Designing a minibinder against the KfrA N-terminal DNA-binding domain-containing protein from Shewanella

How can a small helical binder cover greasy side chains while accommodating the charges beside them? That is the problem posed by this site on the Shewanella KfrA N-terminal DNA-binding domain-containing protein, where leucines, valines and a tyrosine lie among acidic and basic residues. Burying nonpolar surface is generally favorable, but taking water away from a charge is costly unless it finds a partner.

Target sequence: MSQIDQVLAAAKALADRGKLPSVALLKSQLSNNIPLPILIKGLQQFKAMPKAEQARLVGQVEVEAEVVIADPSPEQAVARLTQELKQLKAAYQQLDERLTRLESQEKTA

Starting binder sequence: SYDEIDRMESSYREKIKNAKTSKEMRKVMKELFDEADKALERMKKNGITDYMIVSLYTAIELLGELKAHIEKFLDNN

All structures and outcomes here are computed predictions, not laboratory measurements. Each round makes one or more replacements in the binder and compares the result with the running best, initially the starting design. Replacements are carried forward only when the design ranks higher.

1. What happens with histidine in place of Glu9 and threonine in place of Ile70? The pair is predicted to be neutral. Position 9, in the binder's first helix, only grazes the target either way. In the third helix, the smaller threonine keeps isoleucine's contacts with target Leu95 and Leu99 but no longer reaches Tyr92.

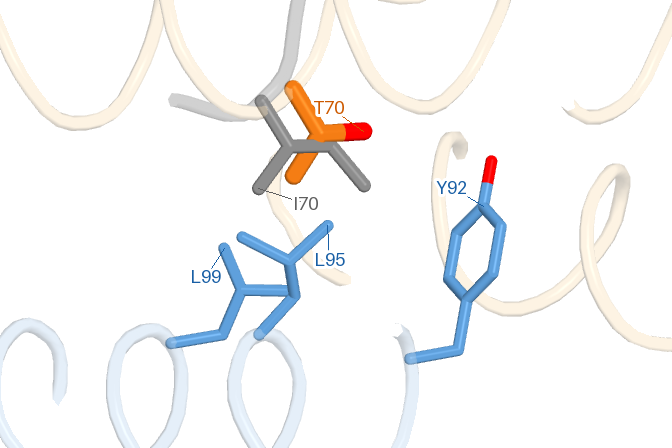
Threonine in place of Ile70 near target Tyr92, Leu95 and Leu99, with the old side chain gray, the new one orange and target residues blue. Dashes in these pictures mark polar contacts in a single prediction; some don't hold up in repeat predictions, and the text doesn't count them.

2. How does the binder fare with leucine in place of Asp6, glutamate in place of Asp50, arginine in place of Leu56 and isoleucine in place of Leu66? It underperforms in silico. Position 50 trades a salt bridge with target Lys27 for a hydrogen bond to the backbone of target Val23, and the first helix shifts toward target Pro37 and Ile40. Ile66 still meets target Tyr92, while Arg56 brings a charge against target Leu81. That mismatch may be costly, but no single replacement can be blamed.

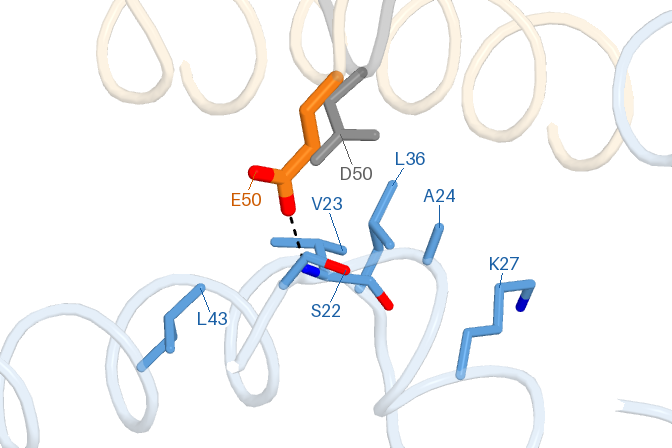
Glutamate in place of Asp50, with target residues including Ser22, Val23, Lys27 and Leu36.

3. Does glutamine in place of Glu61 make a difference? The design ranks about the same. This third-helix position loses its salt bridge to target Lys47, and the uncharged amide finds no lasting partner. The bridge seems to add little, perhaps because water solvates the separate charges well.

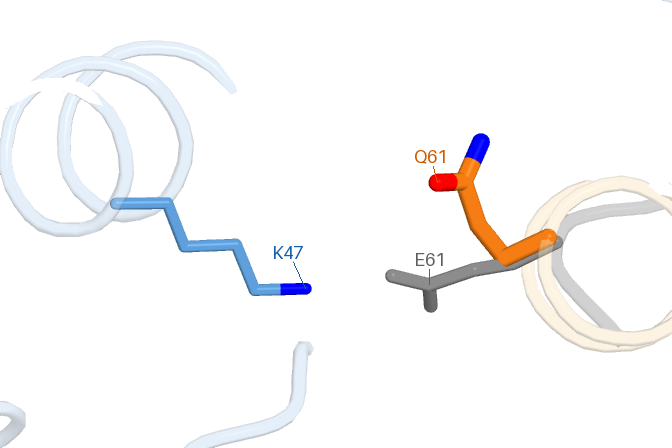
Glutamine in place of Glu61, shown with target Lys47.

4. What comes of lysine in place of Arg13, lysine in place of Met29, glutamine in place of Glu61 and methionine in place of Leu63? The predicted effect is positive, and all four enter the running best. In the second helix, Lys29 keeps the contact with target Tyr92 and adds a salt bridge to Asp96. Met63 retains target Leu88 and Tyr92 and also reaches Leu85, although binder Phe33 and Ile60 each lose some leucine contact. Position 13 no longer holds a positive charge near target Lys47, and Gln61 again has no steady partner. Better charge pairing and packing are both plausible causes, but neither is isolated.

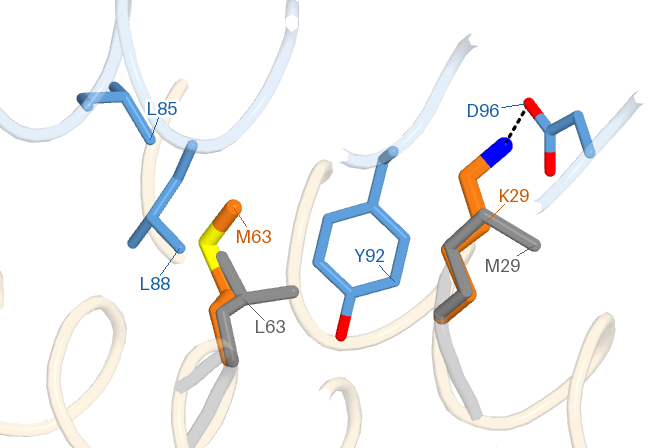
Methionine in place of Leu63 and lysine in place of Met29, with target Leu85, Leu88, Tyr92 and Asp96.

5. What does phenylalanine in place of Met25 do? It leaves the ranking essentially unchanged. The ring extends from the second helix to target Leu99, whereas methionine has no persistent contact. Other binder residues already cover that leucine, which may leave little to gain.

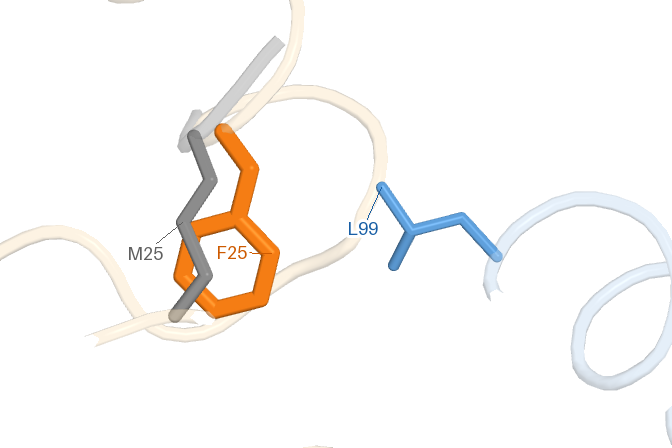
Phenylalanine in place of Met25, beside target Leu99.

6. How do leucine in place of Val54 and phenylalanine in place of Glu71 compare with the running best? They come out about level. Position 54, in the third helix, leaves target Val23, Ala24 and Leu36 for Ile40 and Lys41, and the first helix changes partners too. Phe71 touches target Leu95, as glutamate does. The altered pose appears to exchange one set of contacts for a comparable one.

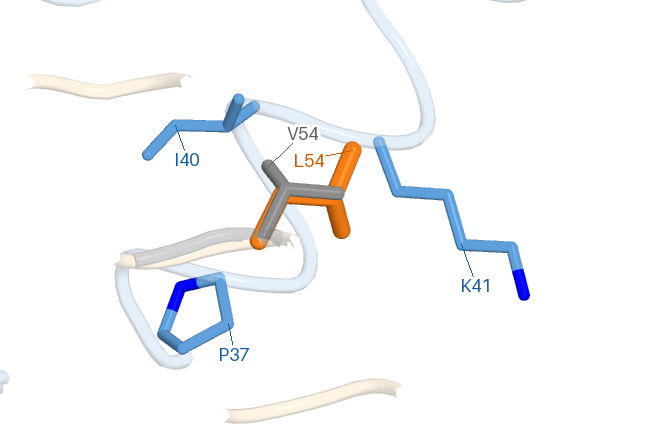
Leucine in place of Val54 near target Pro37, Ile40 and Lys41, with the old binder laid onto the new pose.

7. Does isoleucine in place of Leu74 matter? It is predicted to be neutral. Near the end of the third helix, both isomers rest against target Arg98 and Leu99. Isoleucine also reaches target Leu95, with no evident benefit.

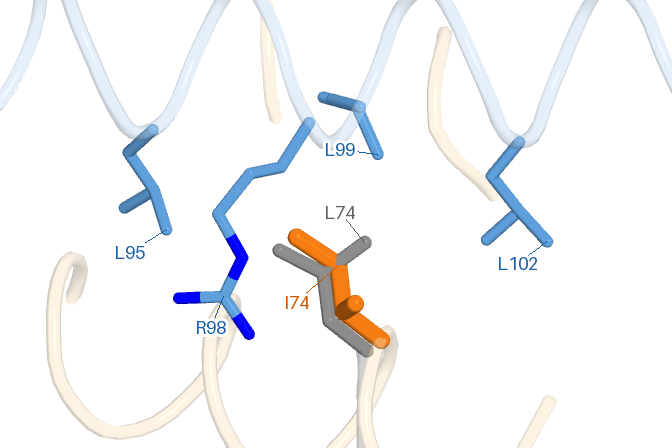
Isoleucine in place of Leu74, among target Leu95, Arg98, Leu99 and Leu102.

8. What follows from valine in place of Ile60? The ranking holds steady. Isoleucine, midway along the third helix, sits against target Leu81 and Leu85, while the shorter valine only brushes them. Close packing at this spot seems dispensable.

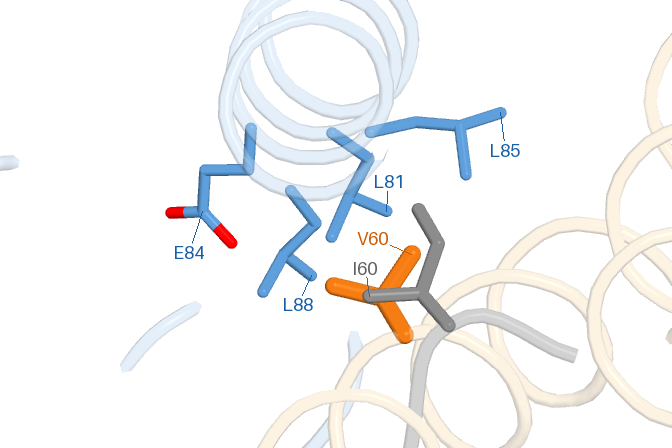
Valine in place of Ile60, with target Leu81, Glu84, Leu85 and Leu88.

9. What about lysine in place of Glu14 and arginine in place of Lys67? Together they have no clear predicted effect. Position 14, in the first helix, makes no stable target contact with either charge. Arg67 reproduces lysine's contacts with target Ala91, Tyr92 and Leu95, as might be expected of another long, basic side chain.

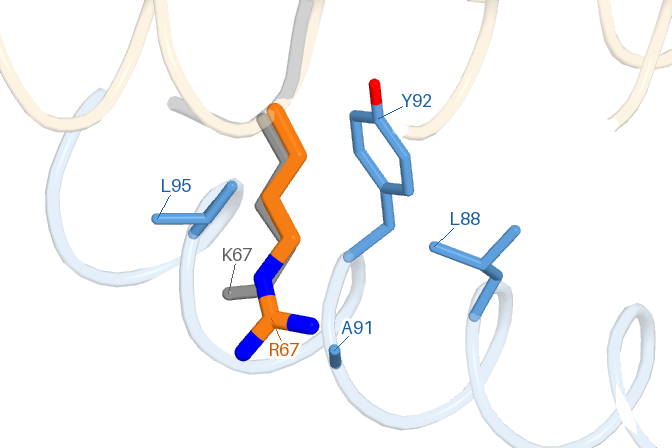
Arginine in place of Lys67, with target Leu88, Ala91, Tyr92 and Leu95.

10. How does asparagine in place of Asp75 fare? It performs about like the running best in silico. Removing the charge near the binder's end reduces a salt bridge with target Arg98 to a glancing contact, so this bridge appears to contribute little.

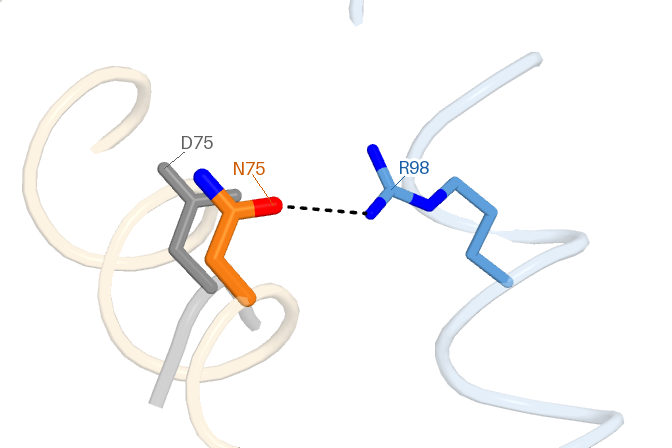
Asparagine in place of Asp75, next to target Arg98.

11. What is the effect of alanine in place of Glu71? The predicted effect is neutral. Glutamate lies against target Leu95, which alanine is too short to reach. Binder Lys67 and Ile70 also cover that leucine, which may explain the tolerance.

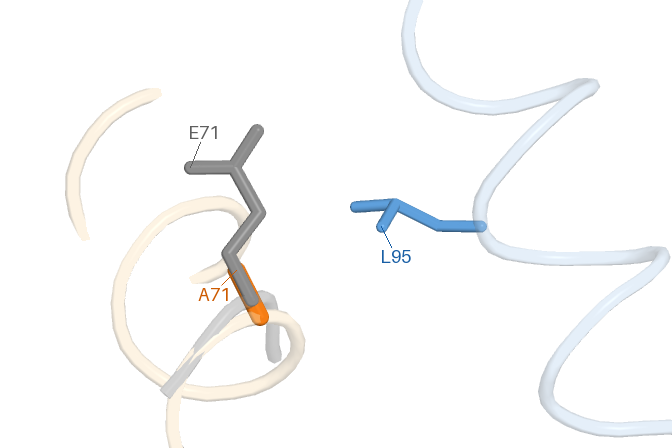
Alanine in place of Glu71, shown with target Leu95.

12. What happens with leucine in place of Tyr57? The design outperforms in silico and becomes the running best. This third-helix position keeps target Leu81 but exchanges Val23 and Ile40 for Lys27 and Ser28. Binder Tyr2 takes over target Val23 and Ile40, and binder Asp6 meets target Leu36. Removing the bulky ring probably lets the target's N-terminal region settle differently against the binder.

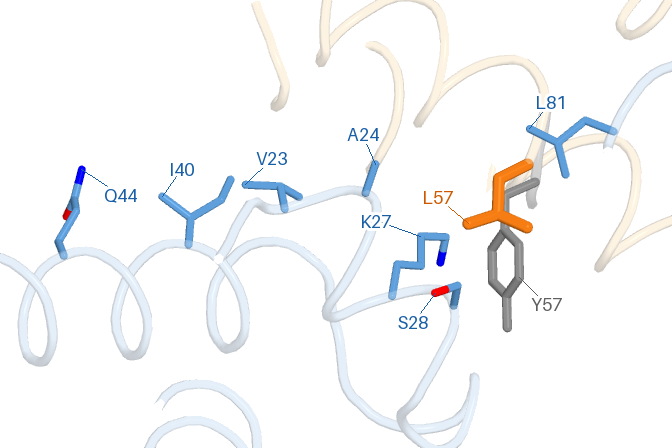
Leucine in place of Tyr57, with target residues including Val23, Lys27, Ser28, Ile40 and Leu81.

13. Where does glutamate in place of Leu57 rank? It ranks lower, so leucine stays. Glutamate touches target Lys27 and Leu81 but forms no salt bridge and loses Ser28. Binder Glu9 also loses its bridge to target Lys27, and binder Thr58 and Gln61 stop packing against that lysine. A carboxylate beside a leucine is likely unfavorable, and the nearby opposite charge does not appear to compensate.

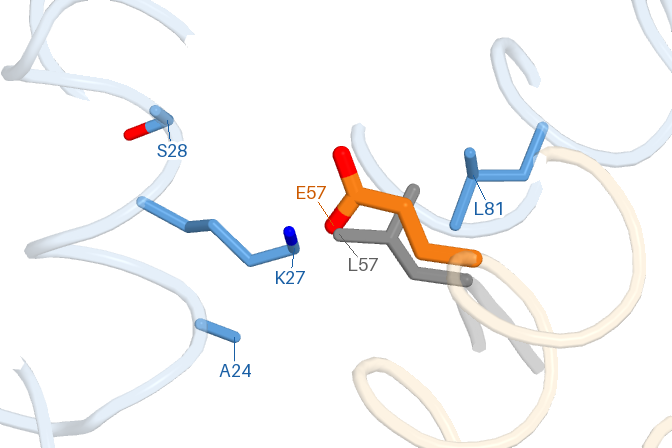
Glutamate in place of Leu57, among target Ala24, Lys27, Ser28 and Leu81.

14. Does tyrosine in place of Arg26 change the prediction? The ranking is about the same. From the second helix, arginine bridges to target Asp96 and Glu103, hydrogen-bonds to Thr100 and lies along Leu99, whereas tyrosine merely skims Asp96. The contacts do not explain why losing this network costs so little.

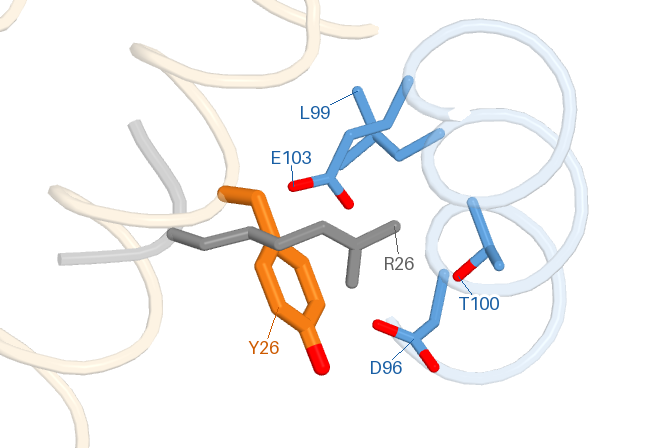
Tyrosine in place of Arg26, with target Asp96, Leu99, Thr100 and Glu103.

15. What does glutamate in place of Gln61 do? It is predicted to be deleterious, and glutamine stays. Gln61 now hydrogen-bonds to both the backbone and side chain of target Lys27. Glutamate holds no steady contact, and binder Glu9 and Thr58 lose that lysine too. Unlike an amide, a carboxylate cannot donate a hydrogen bond. The two residues rank alike in round 3, probably because glutamine has no partner in that earlier pose.

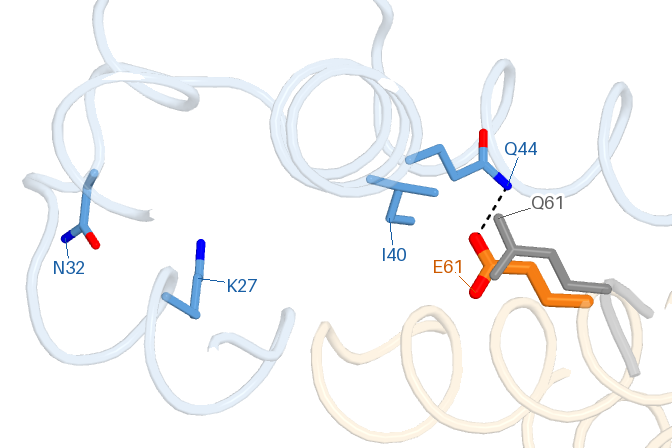
Glutamate in place of Gln61, with target Lys27, Asn32, Ile40 and Gln44.

16. How do threonine in place of Val54 and threonine in place of Gly64 fare? The pair is predicted to be beneficial, and both are kept. Thr54 exchanges valine's nonpolar contacts with target Val23, Ala24 and Leu36 for a hydrogen bond to the Ala24 backbone. Binder Asp50 gains a bond to the backbone of target Val23, and binder Ile53 meets target Val78. Thr64 only lightly touches target Glu66 and Leu88. The new hydrogen bonds may explain the gain, but neither replacement is tested alone.

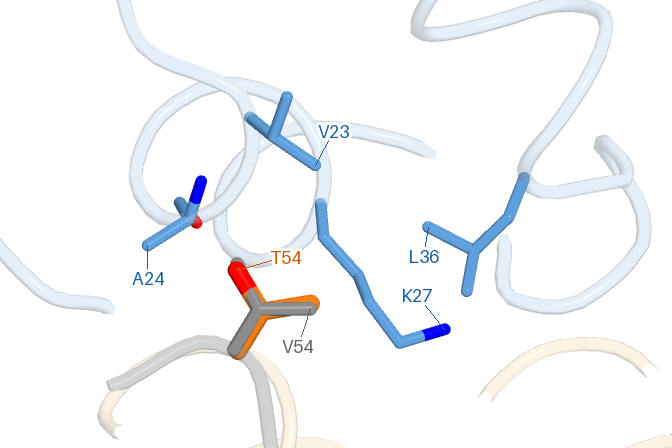
Threonine in place of Val54, with target Val23, Ala24, Lys27 and Leu36.

The design from round 16 is the overall best, ranking far higher than the start, with a confidently predicted interface. It carries Lys13, Lys29, Thr54, Leu57, Gln61, Met63 and Thr64.

Final binder sequence: SYDEIDRMESSYKEKIKNAKTSKEMRKVKKELFDEADKALERMKKNGITDYMITSLLTAIQLMTELKAHIEKFLDNN

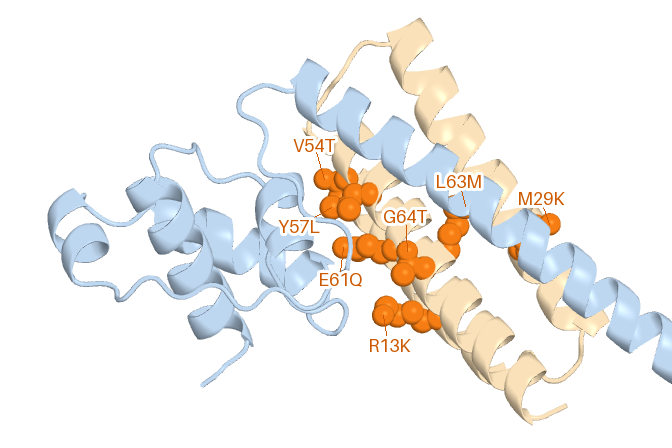
The whole final complex, with the target pale blue, the binder pale orange and side chains that differ from the start as orange spheres.

What, then, does this target want? Along its helix from Val78 to Leu102, the predictions favor a mostly nonpolar binder face, supplied by Phe33, Met43, Ile48, Ile53, Leu56, Met63, Leu66, Ile70, Phe73 and Leu74. Complementary charges border that face, with binder Lys29 and Arg26 meeting target Asp96 and binder Asp37 meeting target Lys89. The bridges from binder Arg26 and Asp75 each appear dispensable, and extra nonpolar contact from positions 25 or 74 brings no clear gain.

Around target Ser22 to Asn32, the predictions favor a more specific fit: a medium-sized aliphatic leucine at binder position 57 and a neutral amide at 61, which join binder Glu9 and Thr58 around target Lys27. Short polar side chains at binder positions 50 and 54 bond to the target's backbone, though Thr54 is favored only as tested, together with Thr64. In this pose, the predictions argue against glutamate at 57 or 61 and against a return to tyrosine at 57. With less certainty, they also discourage placing a charge at binder position 56, against target Leu81.